User: The target is the small ribosomal subunit protein bS6 from Alphaproteobacteria: MPLYEHVLIARQDLSNAQAESLVEHFGTVLSDNGGTLVDSEYWGVKTMAYKIKKNRKGHYAMMRTDAPAPAVQEMERLMRLHDDVMRVMTIKVDAHEDGPSVQMQKRDERRERR

The starting nanobody is: QVQLVETGGGLVQPGGSLRLSCTASGFFFKYSHMNWVRQAPGKGLEWLSGIRGSGRYIYYADSVKGRFTISRDNAKNTLYLQMNSLQPDDTAVYFCAKRRRFRFRDAGELEPLAYWGQGTQVTVSS

Predicted starting complex, target first:
């Protein structure tokens, strides 16, 4: 079954627990459509990065999924309609890593999520 | 900050009934899978029941199936447990709980039930 990674960016004014609830919701949407949310990570509040001083920020979360394409398409459709979701990005992958992503292991060497 | 507050415990005679409530705040309750767990005196934690965010999918431990009913009111951010035919071995502290969904850097793995209320005491005795 196809494997995907998704990055979801949620509105800054949510709490961390509210952002977690959004991922829980979309994991349920996926499972109701024949897929599985394998794992998810919280990457923190980040600037949506370009160079205009009026930067946008949001909660960044990563989801690892194992799902048929129609299930992903339905999840993404609902994400685009959701008032608290600013952006979603999806890539197809050959395999999921079992542990934390490189975003969780950054060499900046501080654990920035504190 | 996730907050879960249980109410409705008390003293009841065998065969009696109680309804527990859990008021939730700090997260989107309507999206969250919720659970009831109890701890009897001198014993470990026993999972009793779970309910998905929509309320459509409900799960029970065999020990309470048929006697307990889990429900939720998403408009009031409240989880319920209706307990019927109570017996002395149902005496316990009852907790509502939810799982953590995100892996955080320091944890390394997901915990099944990471958020808990303070609990409410149920005592079944003559």

Where do they meet?

Reply: In the model, the nanobody's CDR1 lies along the target helix around S21, CDR2 sits near D32, and CDR3 reaches both the helix and the strand around S40. Much of the site is acidic, including target E20, E24 and D39. Numbering is sequential along each chain, not an antibody scheme. None of these binders has been made or assayed; structures and binding effects alike are predictions.

User: With the starting design as the reference, what does F28H do?

Reply: F28H gives a large predicted loss. In CDR1, F28 nestles against target L14, Q18, S21 and L22, and its backbone hydrogen-bonds to S21. The mutant has no reliable pose, but a smaller, more polar ring probably suits the two leucines poorly.

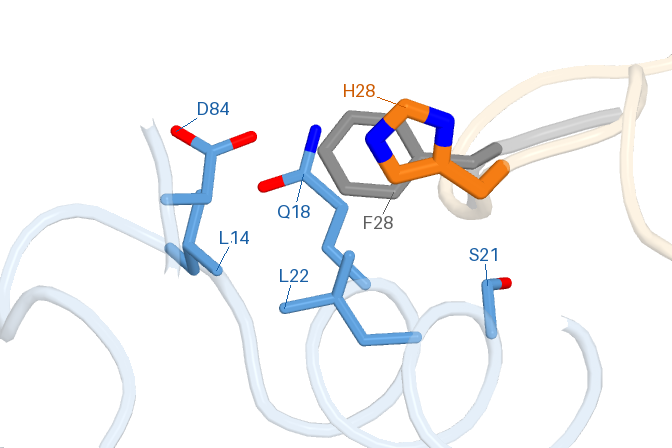
F28H is overlaid on the reference pose near L14, Q18, S21 and L22, with the old side chain gray, the new one orange and target residues blue. Throughout, dashed lines are the polar contacts of just the one model drawn; some don't hold up in repeat predictions, and the text doesn't count them.

User: What about Y31N?

Reply: Y31N is predicted to bind far more weakly. This CDR1 tyrosine rests on target S21, L22 and H25 and hydrogen-bonds to H82. Asparagine is probably too short to do both, though the mutant cannot be placed with confidence.

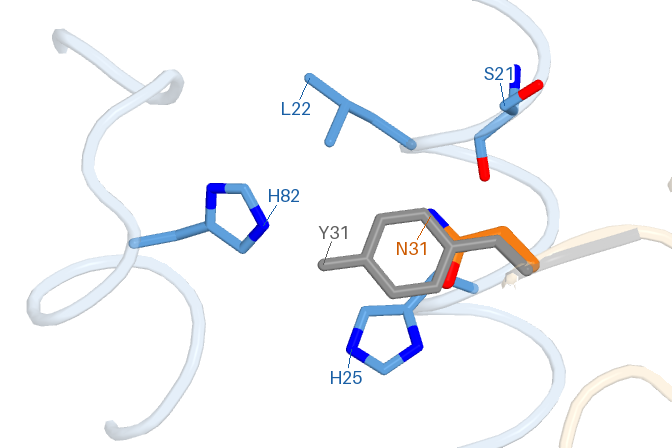
Y31N is overlaid on the reference pose beside target S21, L22, H25 and H82.

User: How does R101G fare?

Reply: R101G brings a large predicted gain and becomes the reference. In CDR3, R101 lies against target E20, E24 and L37, with backbone hydrogen bonds to E20 and S40. Glycine keeps only the bond to E20, but its neighbors adjust. Binder K98 gains a salt bridge to target E24, and R105 settles against D39. Binder R103 adds a backbone hydrogen bond to S40 and leaves the like-charged R64, giving up its contacts with D39 and P100. Glycine's small size and flexibility may let the loop seat better.

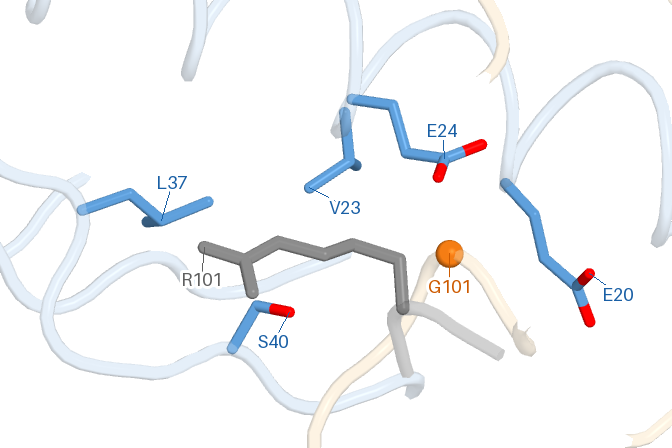
R101G is shown with target E20, V23, E24, L37 and S40.

User: And Y31K?

Reply: For Y31K, the predicted loss is large, and no dependable pose emerges. Lysine has length but no flat ring to lay against target L22 and H25, and its charge may be costly to bury there.

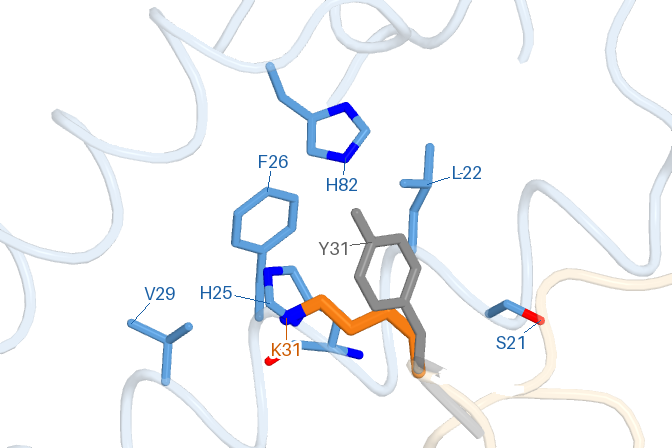
Y31K is overlaid on the reference pose near target S21, L22, H25 and H82.

User: What happens with D106N?

Reply: D106N leaves predicted binding about the same, so it is not kept. Neither residue at this CDR3 position makes lasting contact with the target, which may be why removing the charge matters little. Binder G26 picks up a backbone hydrogen bond to target S15, without evident benefit.

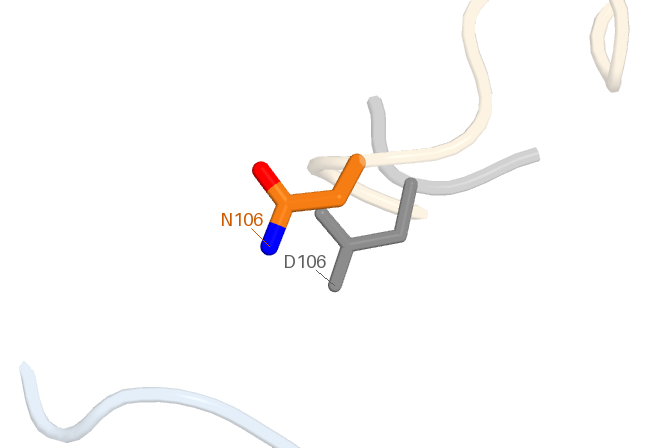
D106N is shown with the reference overlaid on the mutant pose and no target residue close enough to draw.

User: What about Y115K?

Reply: Y115K is predicted to bind much more weakly. At the end of CDR3, Y115 hydrogen-bonds to target E20. Lysine might seem a natural partner for glutamate, yet the mutant has no trustworthy pose. The ring may position that bond or support the loop.

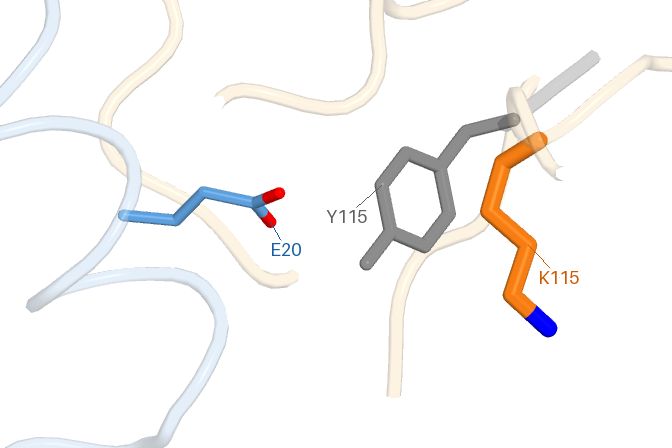
Y115K is shown with target E20.

User: What does R99Y do?

Reply: R99Y causes a large predicted loss. In the reference, R99 of CDR3 only grazes target E24, and tyrosine finds no stable contact. Binder K98 also loses its salt bridge to E24, R103 its backbone pairing with S40, and R105 its packing against D39. The bulky ring seems to disturb the wider loop.

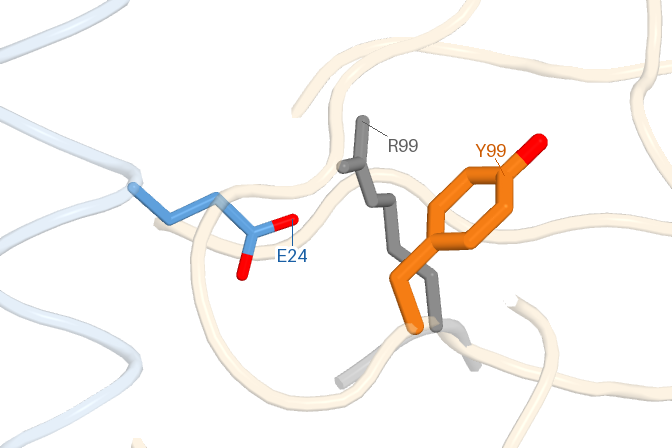
R99Y is shown with target E24.

User: And R105N?

Reply: Far weaker binding is predicted for R105N. This CDR3 arginine lies against target D39, forms a salt bridge with it and hydrogen-bonds to the backbone of E97, despite the nearby positive R64. The mutant's placement is uncertain, but asparagine lacks the charge and reach those contacts probably need.

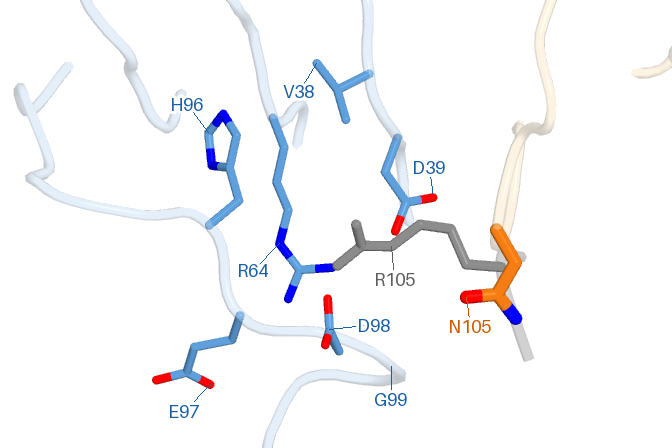
R105N is shown with target D39, R64, E97 and their neighbors.

User: How does R52F fare?

Reply: R52F gives a large predicted loss. In the reference, R52 of CDR2 hydrogen-bonds to target S31, whereas phenylalanine merely brushes T28. Binder F102 gains contact with target S40, but Y115 loses its bond to E20. A long polar side chain appears to suit this edge of the site.

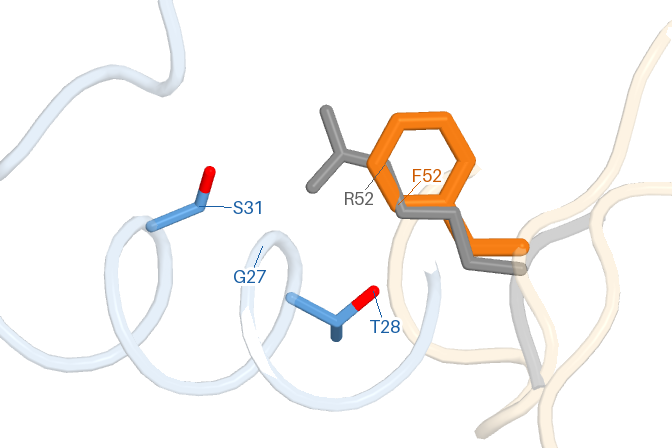
R52F is shown with target G27, T28 and S31.

User: What happens with F104D?

Reply: F104D is predicted to bind more weakly. In CDR3, F104 only skims target S40 and E41, while aspartate lies against T36 and L37 and hydrogen-bonds to the L37 backbone. Binder F102 gains a backbone bond to S40, but F28 and R103 lose backbone bonds to S21 and S40, respectively, and R105 loses its packing against D39. The new contacts may pull the loop out of a better arrangement.

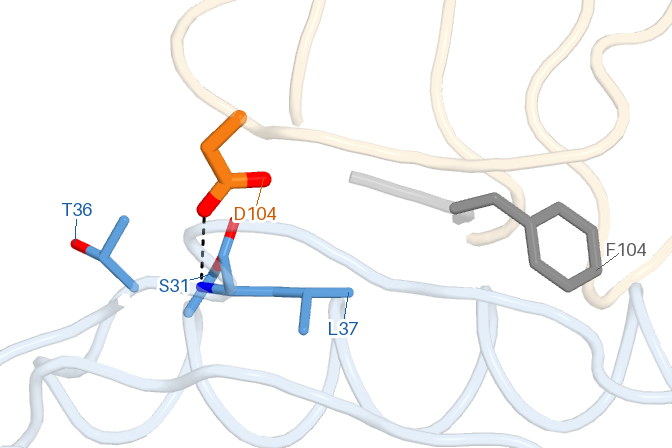
F104D is shown near target S31, T36 and L37, with the reference overlaid on the mutant pose.

User: What about F102V?

Reply: F102V is predicted to bind more tightly, and joins R101G in the reference. In CDR3, F102 contacts target A19, E20, V23, Y42 and A61. Valine trades A19 and A61 for S40 and E41, and may fit more comfortably between helix and strand. The gain comes even though binder F28 loses its backbone bond to S21 and R105 its packing and salt bridge with D39.

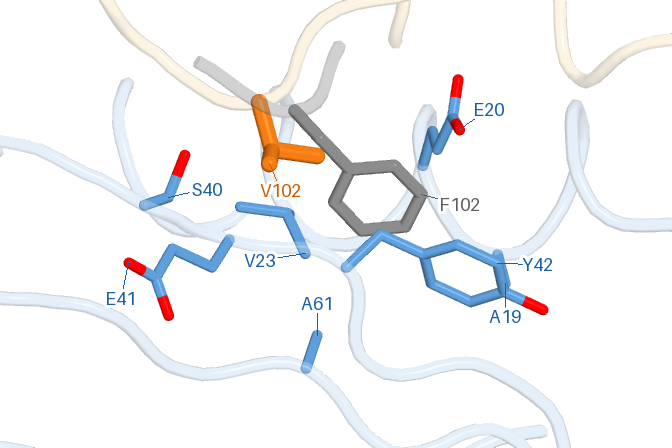
F102V is shown with target A19, E20, V23, S40, E41, Y42 and A61.

User: What does Y31I do?

Reply: Y31I produces a large predicted loss. Binder Y31 now presses against target H82 as well as S21, L22 and H25, and still hydrogen-bonds to H82. Isoleucine yields no reliable pose, suggesting that hydrophobicity alone is not enough.

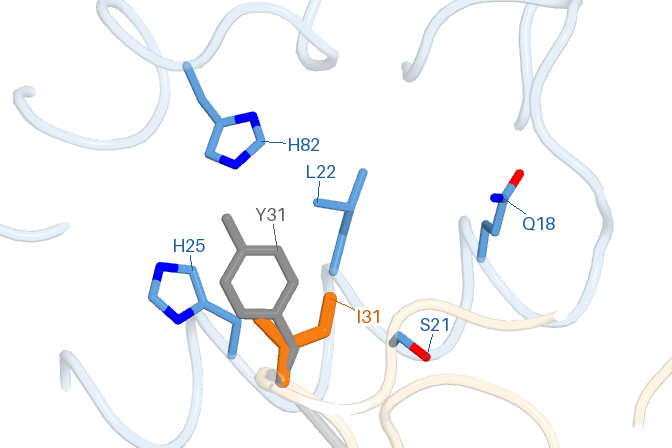
Y31I is overlaid on the reference pose beside target Q18, S21, L22, H25 and H82.

User: And Y31H?

Reply: Y31H is predicted to bind far more weakly, with its pose unresolved. Histidine offers a ring and can hydrogen-bond, but probably cannot reach target H82 as the tyrosine hydroxyl does.

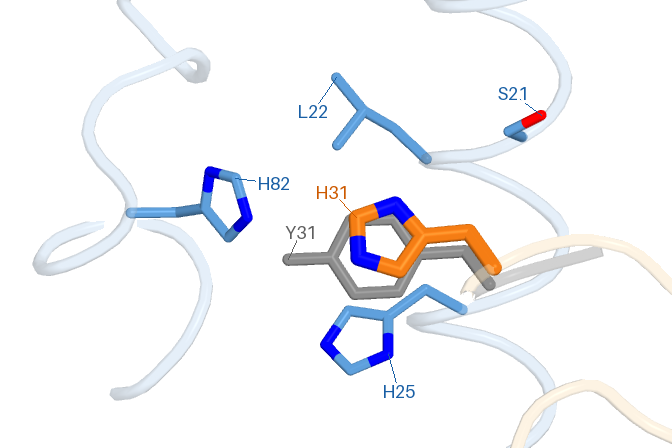
Y31H is overlaid on the reference pose beside target S21, L22, H25 and H82.

User: How does Y31W fare?

Reply: Y31W also gives a large predicted loss. Tryptophan covers the same target residues as tyrosine, but hydrogen-bonds to H25 instead of H82. Together, the mutations here suggest that the site needs both tyrosine's shape and its well-placed hydroxyl.

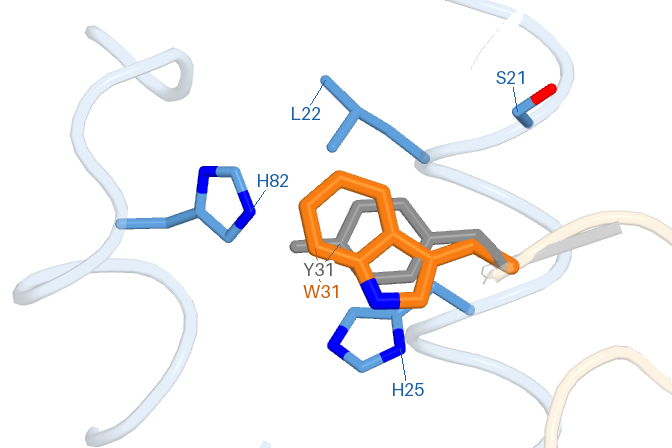
Y31W is shown with target S21, L22, H25 and H82.

User: What happens with S54D?

Reply: S54D brings a predicted gain and is added to the reference. In CDR2, S54 lightly touches target T28, while aspartate sits near target D32, normally an unfavorable pairing. However, binder R52 gains a salt bridge to D32, and G26 and F28 gain backbone bonds to S15 and S21. Binder Y31 loses its packing against H82, S32 its bond to S21, and H33 its packing against E24. Aspartate may help orient R52, but its own contact does not explain the result.

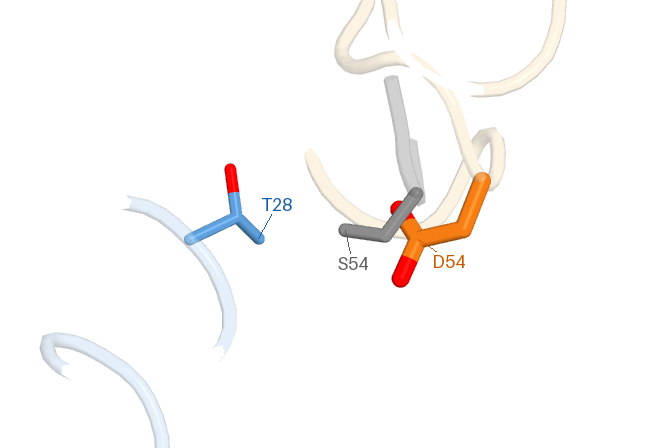
S54D is shown with target T28.

User: What about R103K?

Reply: R103K makes essentially no predicted difference, and the reference stays. This CDR3 position holds target S40 through its backbone, which lysine does too. Lysine adds contacts with L37 and D39, including a hydrogen bond to the L37 backbone, while binder V102 loses touch with target V23. These shifts may cancel out.

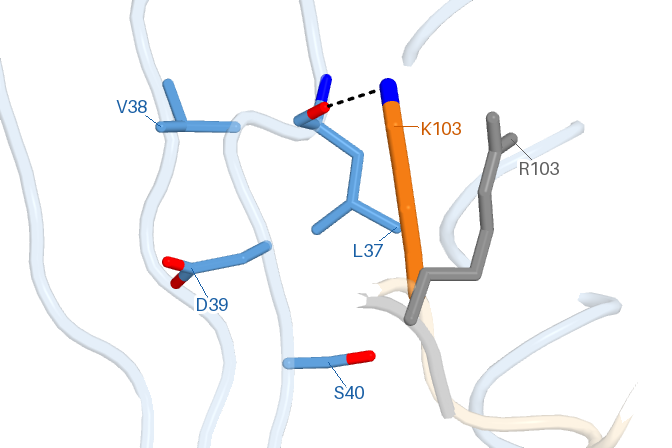
R103K is shown with target L37, V38, D39 and S40.

User: What does G101R do?

Reply: G101R is predicted to bind more weakly. Restoring arginine replaces glycine's backbone bond to target E20 with a salt bridge to D39 and a bond to the S40 backbone. Binder S32, R99 and R100 also gain contacts with target S21, E24 and E20, respectively. But V102 loses its packing against E20, V23 and S40, which again suggests that glycine helps the loop seat.

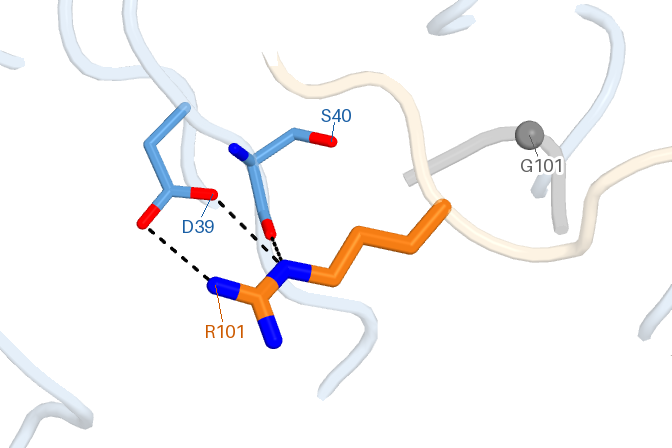
G101R is shown near target D39 and S40, with the reference overlaid on the mutant pose.

User: Which design ranks highest overall?

Reply: The one carrying S54D, R101G and F102V, which has a confidently modelled interface and is predicted to bind far more tightly than the start: QVQLVETGGGLVQPGGSLRLSCTASGFFFKYSHMNWVRQAPGKGLEWLSGIRGDGRYIYYADSVKGRFTISRDNAKNTLYLQMNSLQPDDTAVYFCAKRRGVRFRDAGELEPLAYWGQGTQVTVSS

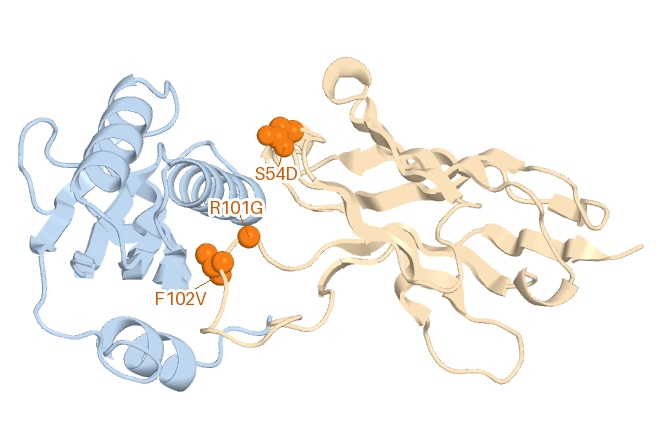
The whole complex is shown with the target pale blue, the binder pale orange and the changes S54D, R101G and F102V as orange spheres.

User: What does this target want from a binder?

Reply: The predictions favor aromatic CDR1 residues against the target helix: phenylalanine at 28 by L14 and L22, and specifically tyrosine at 31, reaching H82. In CDR3, they favor glycine at 101, a compact hydrophobic valine at 102, backbone pairing with target S40 from arginine or lysine at 103, and arginine at 105, which in the best design forms salt bridges with target D39 and D98. In CDR2, they favor arginine at 52 facing target D32, with aspartate nearby at 54.

They argue against replacing binder F28 or Y31, putting aromatic rings at 52 or 99, restoring arginine at 101, or placing aspartate at 104 or lysine at 115. Although the site is acidic, extra positive charge is not enough, and a new contact appears to help only if the surrounding loop stays well seated.